# Mutating a nanobody against an HTH arsR-type domain

The surface this nanobody covered was made of two helical stretches and the loop between them, with acidic side chains bordering a small hydrophobic patch. It belongs to an HTH arsR-type domain-containing protein from Gemmatimonadota. All structures and outcomes here were computed from modelled complexes, and none was measured.

Target sequence: MPNTHLVRAIEPAALARAADIIKLLGHAERLKIVEVLENNAATVTEIQDALDLPQAIVSQHLAKMRGCDIVAARRDGNHVYYRIVEPKVHHILNCIRHCDT

Starting nanobody: QVQLQESGGGLVQAGGSLRLSCAASEHTYRLNVLGWFRQAPGKEREFVAAIRTKSDKTYYADSVKGRFTISRDNAKRTQYLQMSSLKPEDTAVYYCAATGPLLARFPAELFEYWGQGTQVTVSS

Numbering runs sequentially along each chain, with no antibody scheme. At the start, the binder's CDR2 (Arg52, Lys57, Tyr59) gathered around target Asp49. In CDR3, Leu102 lay against target Glu35, Val36 and Leu51, Arg105 paired with Glu46, and Leu110 rested on Asn39.

Each variant was built on the best design so far, the incumbent, and compared with it. Mutations always refer to the binder.

## Arg52Tyr + Leu102Phe

Arg52 formed a salt bridge with target Asp49 and touched Ala50, while Leu102 covered Glu35, Val36 and Leu51. The modelled interface deteriorated. Tyr52 lay against Asp49 and Ala50, and Phe102 additionally reached Lys32, but both Arg52's and Lys57's salt bridges were gone. The added packing may not have repaid that loss.

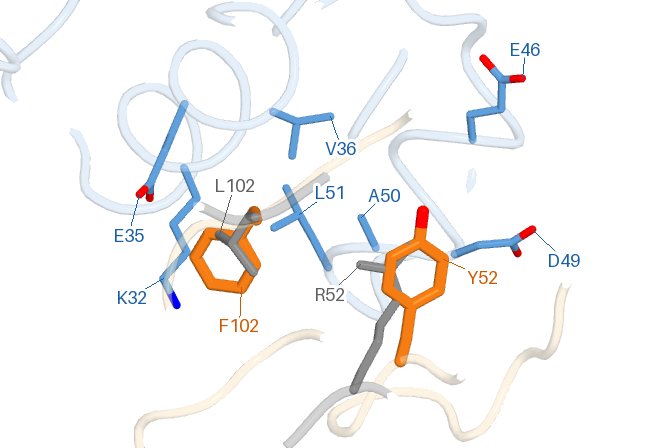
Arg52Tyr + Leu102Phe near target Lys32, Asp49 and Leu51, with old side chains gray, new ones orange and target residues blue. Throughout, dashed lines are the polar contacts of just the one model drawn; the text follows the consensus of the predictions, so the two can differ.

## Arg52Tyr + Lys54Arg

Arg52 again gave up its pairing with target Asp49, and Lys54 had no steady contact. This variant came out far behind in the prediction. No reliable binding pose emerged, so contacts cannot explain the result.

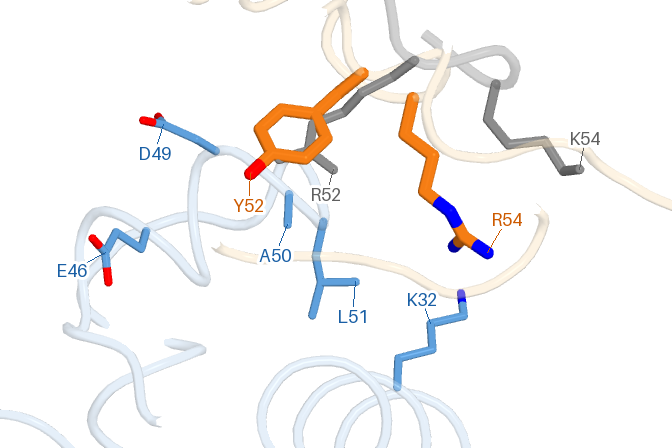
Arg52Tyr + Lys54Arg with target Lys32, Asp49 and Ala50.

## Lys54Arg + Pro101Lys

Lys54 made no lasting contact, and Pro101 only grazed target Asn39. The predicted effect was positive, and this became the incumbent.

Neither new side chain gained a firm contact. Instead, the backbone of binder Leu102 hydrogen-bonded to Asn39 and Leu103 settled against it, while Arg52 and Tyr59 lost their polar bonds to Asp49. Removing proline may have let CDR3 fit better, though the two mutations were not separated.

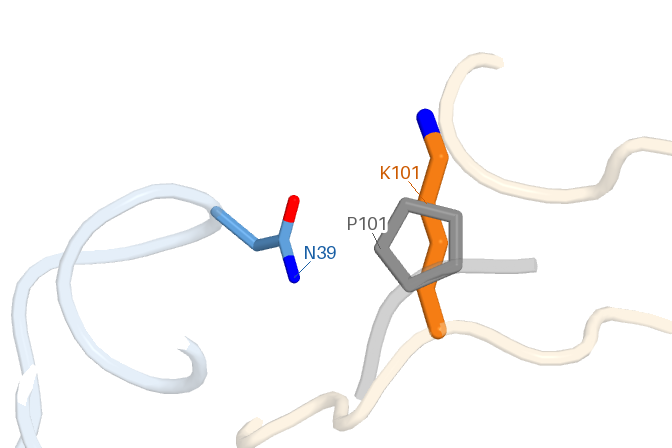
Pro101Lys beside target Asn39.

## Lys101Thr + Arg105Phe

Lys101 brushed target Asn39, whereas Arg105 formed a salt bridge with Glu46 and hydrogen-bonded to the Ala41 backbone. The predicted effect was strongly negative, and the model found no dependable pose. Phenylalanine can make neither of arginine's polar bonds, which is a plausible cause.

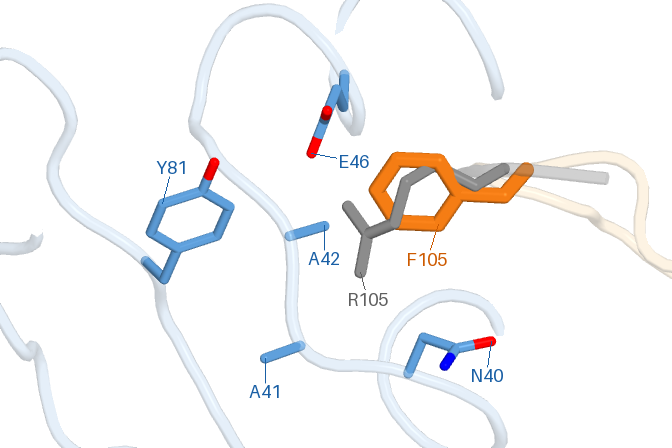
Arg105Phe with target Asn40, Ala41 and Glu46.

## Leu102His + Leu110Asn

Leu102 touched target Lys32, Glu35 and Leu51, with its backbone bonded to Asn39, and Leu110 leaned on Asn39. The modelled interface deteriorated sharply. His102 kept only Leu51, and Asn110 traded the Asn39 contact for a hydrogen bond to Asn40. These more polar residues probably replaced the leucines' packing poorly.

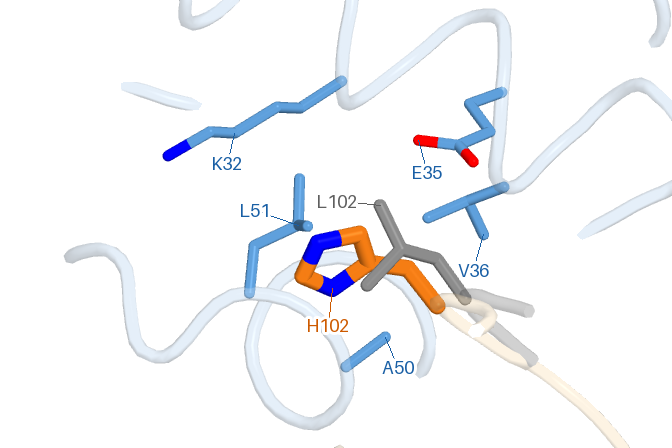
Leu102His with target Lys32, Glu35 and Leu51.

## Leu102Met + Leu103Phe

Leu102 occupied the patch around target Leu51, and Leu103 lay against Asn39. The variant fell far behind in the prediction. Both replacements were hydrophobic, so shape may have mattered, but there was no trustworthy pose in which to check.

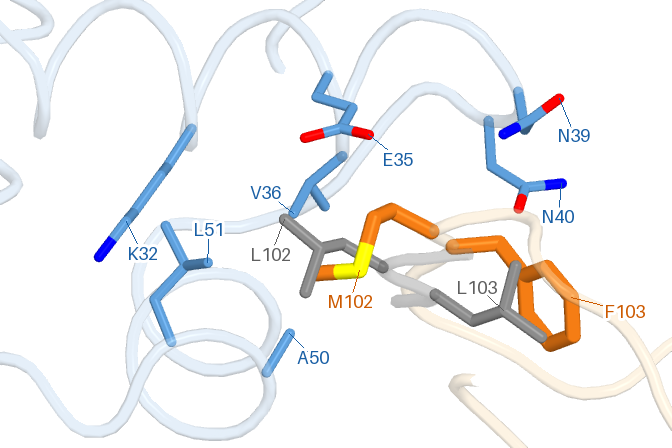
Leu102Met + Leu103Phe with target Glu35, Asn39 and Leu51.

## Leu102Phe + Ala104Ile

Leu102 contacted target Lys32, Glu35, Asn39 and Leu51, while Ala104 skimmed Val36, Asn40, Ala42 and Glu46. The predicted effect was negative. Phe102 met Lys32, Val36 and Leu51 but lacked the backbone bond to Asn39. Ile104 pressed against Asn40, Ala42 and Glu46, and binder Arg105 lost its bond to Ala41. The bulkier isoleucine may have crowded its neighbour.

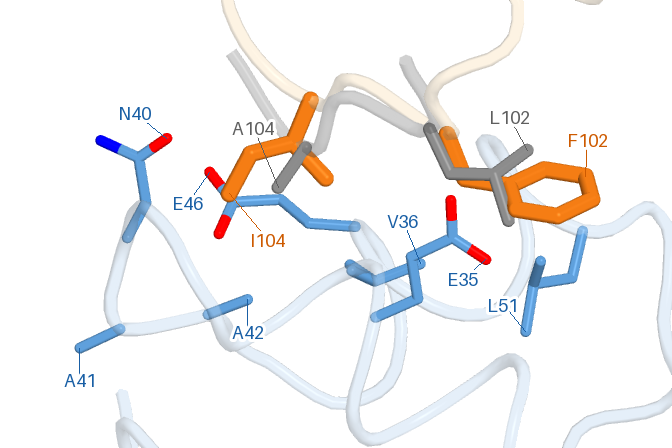
Leu102Phe + Ala104Ile with target Val36, Ala42, Glu46 and Leu51.

## Tyr59Ser + Leu110Glu

Tyr59 was in marginal contact with target Asp49, and Leu110 rested on Asn39. The prediction put this variant far behind. Ser59 had no steady partner, and Glu110 hardly reached Asn39. Packing was lost, and an extra negative charge may have been unwelcome near this acidic surface.

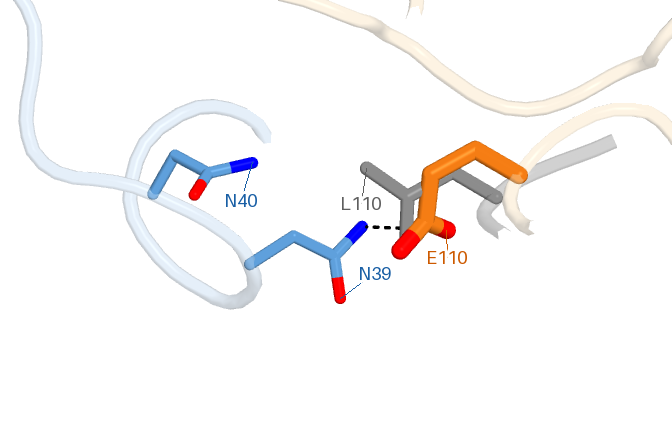
Leu110Glu near target Asn39 and Asn40.

## Arg52Leu + Leu102Phe

In the incumbent, Arg52 lay against target Asp49 and Ala50 without a salt bridge, and Leu102 touched Lys32, Glu35 and Leu51. The modelled interface improved, and both mutations were carried forward.

Leu52 kept the same partners. Phe102 covered Lys32 and Leu51, with its backbone now bonded to Glu35. Binder Arg54 reached Leu51 and Ser55 bonded to the Asp49 backbone, although Lys57 lost its salt bridge. An arginine serving only as packing was probably easy to replace. Phe102 had appeared in losing variants too, so any benefit seemed to depend on context.

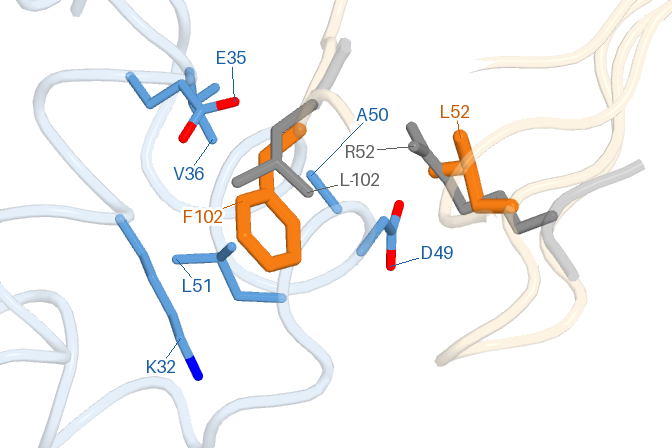
Arg52Leu + Leu102Phe with target Glu35, Asp49, Ala50 and Leu51.

## Phe102Leu + Leu110Asn

Phe102 lay on target Lys32 and Leu51 and bonded to Glu35 through its backbone, while Leu110 touched Asn39. The predicted effect was heavily negative. Leu102 still covered the patch broadly, but Asn110 left Asn39 and only grazed Asn40. Since Leu102 had served in earlier incumbents, position 110 was the likelier culprit.

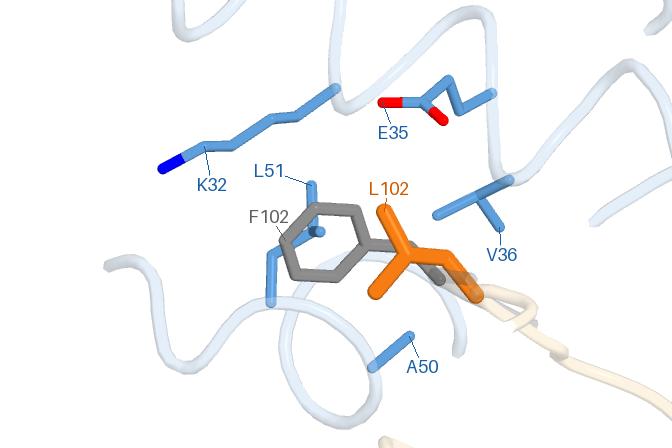
Phe102Leu with target Lys32, Glu35, Val36 and Leu51.

## Lys101Val + Leu110Arg

Lys101 lightly touched target Glu35, and Leu110 sat against Asn39. The modelled interface deteriorated markedly. Val101 brushed Asn39, while Arg110 kept that contact and added a hydrogen bond to its backbone. Binder Phe102, however, lost Lys32 and Glu35 and turned to Val36 and Asn39. The shift in CDR3 may have outweighed the new bond.

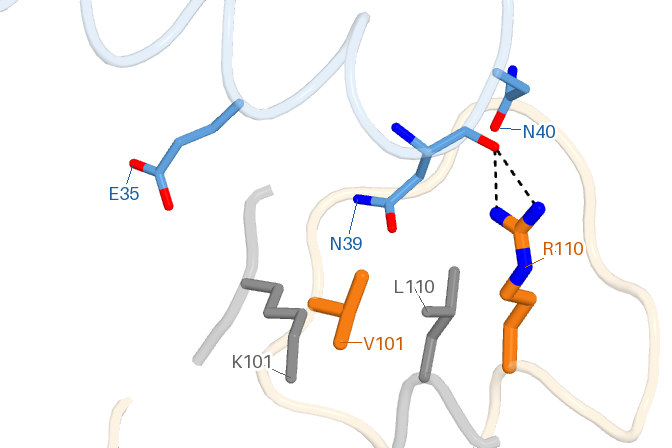
Lys101Val + Leu110Arg with target Glu35, Asn39 and Asn40.

## Gly100Asp + Phe102Tyr

Gly100 just reached target Glu35, and Phe102 engaged Lys32, Glu35 and Leu51. The variant came out far behind in the prediction. Asp100 had no steady contact, Tyr102 exchanged Lys32 for Val36, and binder Leu110 came off Asn39. A carboxylate near Glu35, or the loss of glycine's flexibility, could have displaced the loop.

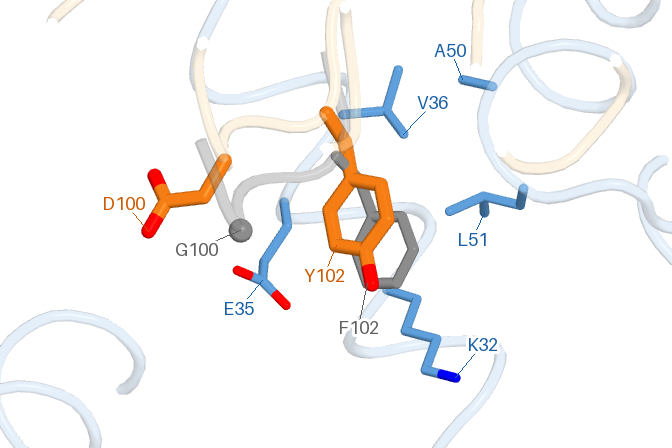
Gly100Asp + Phe102Tyr with target Lys32, Glu35 and Val36.

## Phe102Tyr + Leu110Asn

The starting contacts were Phe102 with target Lys32, Glu35 and Leu51, and Leu110 with Asn39. Here the predicted effect was large and negative. Tyr102 retained those partners but lost the backbone bond to Glu35, and Asn110 scarcely touched Asn39. Either loss could have been responsible.

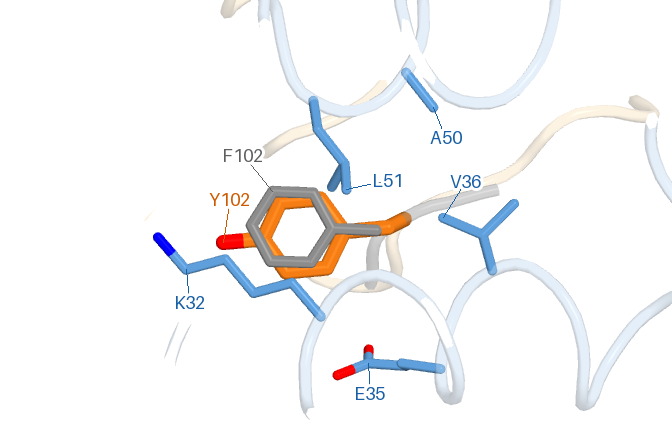
Phe102Tyr with target Lys32, Glu35 and Leu51.

## Ser55Ala + Lys57Tyr

Ser55 hydrogen-bonded to the backbone of target Asp49, and Lys57 lay against that residue. The modelled interface deteriorated severely, leaving no credible pose. Removing a hydroxyl and a positive charge together may have undone CDR2's hold there.

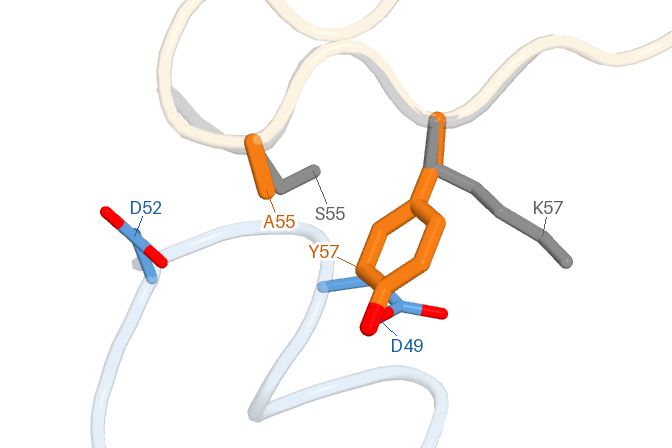
Ser55Ala + Lys57Tyr, laid onto the earlier design's pose, with target Asp49 and Asp52.

## Tyr29Asp + Leu52Tyr

Tyr29, in CDR1, had no steady contact, and Leu52 touched target Asp49 and Ala50. This variant came out ahead in the prediction and became the incumbent.

Asp29 likewise made no steady contact. Tyr52 kept leucine's partners, and binder Tyr59 regained its hydrogen bond to Asp49. The ring may have helped seat CDR2, although an effect of Asp29 cannot be excluded. Tyr52 had lost in earlier variants, where it replaced a salt-bridging arginine in a different background.

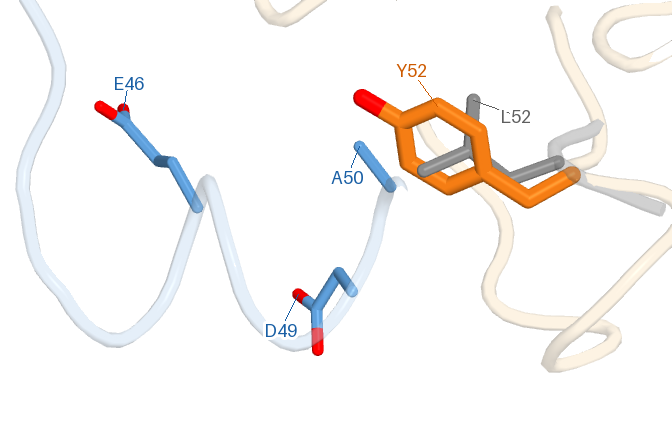
Leu52Tyr with target Glu46, Asp49 and Ala50.

## Tyr52Ser + Leu110Asp

Tyr52 covered target Asp49 and Ala50, and Leu110 rested on Asn39. The predicted effect was negative. Ser52 bonded to the Asp49 backbone but gave up the ring's packing, and Asp110 only skimmed Asn39. Binder Tyr59 lost its hydrogen bond, and Lys101 approached the like-charged target Arg97. Reduced packing at both sites probably contributed.

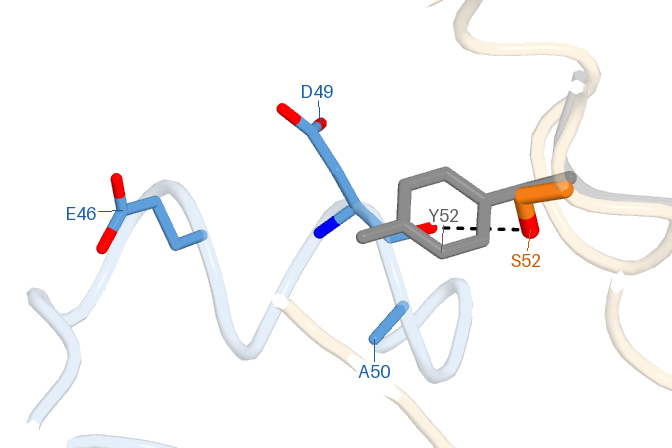
Tyr52Ser with target Glu46, Asp49 and Ala50.

## Ser55Arg + Phe102Ile

Ser55 touched target Asp49 and Asp52 and bonded to the Asp49 backbone, while Phe102 spanned Lys32, Glu35 and Leu51. The prediction left this variant far behind. Arg55 kept the backbone bond but formed no salt bridge. Ile102 touched Glu35 and Val36, missing Lys32 and Leu51, and binder Arg54 also left Leu51. Uncovering that leucine was a likely cost.

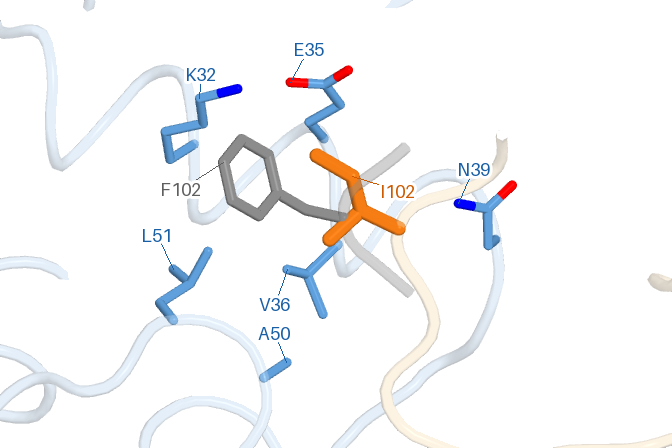
Phe102Ile with target Lys32, Glu35, Val36 and Leu51.

## The design with Tyr29Asp + Arg52Tyr + Lys54Arg + Pro101Lys + Leu102Phe

The best design overall came from the Tyr29Asp + Leu52Tyr variant. It finished far ahead of the starting nanobody in the prediction, with a confidently modelled interface.

Final nanobody: QVQLQESGGGLVQAGGSLRLSCAASEHTDRLNVLGWFRQAPGKEREFVAAIYTRSDKTYYADSVKGRFTISRDNAKRTQYLQMSSLKPEDTAVYYCAATGKFLARFPAELFEYWGQGTQVTVSS

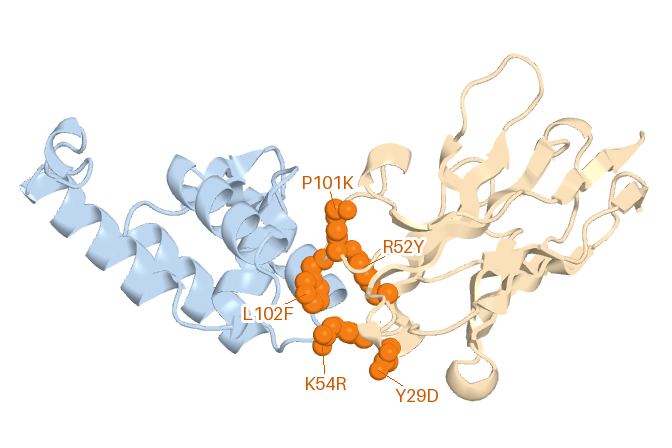
The whole final complex, with the target pale blue, the binder pale orange and side chains that differ from the start as orange spheres.

## What the predictions favor on this target

Mutations came in pairs, so these preferences are inferences. In CDR3, the predictions favored phenylalanine at 102, covering target Lys32, Glu35 and Leu51, with leucine workable earlier. They also favored keeping Arg105 for its salt bridge to Glu46, and Leu110 against Asn39. Every variant with a polar or charged residue at 110 fell behind.

In CDR2, the preferred arrangement surrounded target Asp49: tyrosine at 52 for packing there and on Ala50, serine at 55 bonding to the backbone, lysine at 57 alongside, and Tyr59 supplying a hydrogen bond. Arg54 reached Leu51, despite lying near the like-charged Lys32.

The predictions argued against histidine, methionine, tyrosine or isoleucine at 102, extra bulk at 103 or 104, and acidic residues at 100 or 110. Even on this acidic surface, a new hydrogen bond or positive charge was not enough when existing packing was disturbed.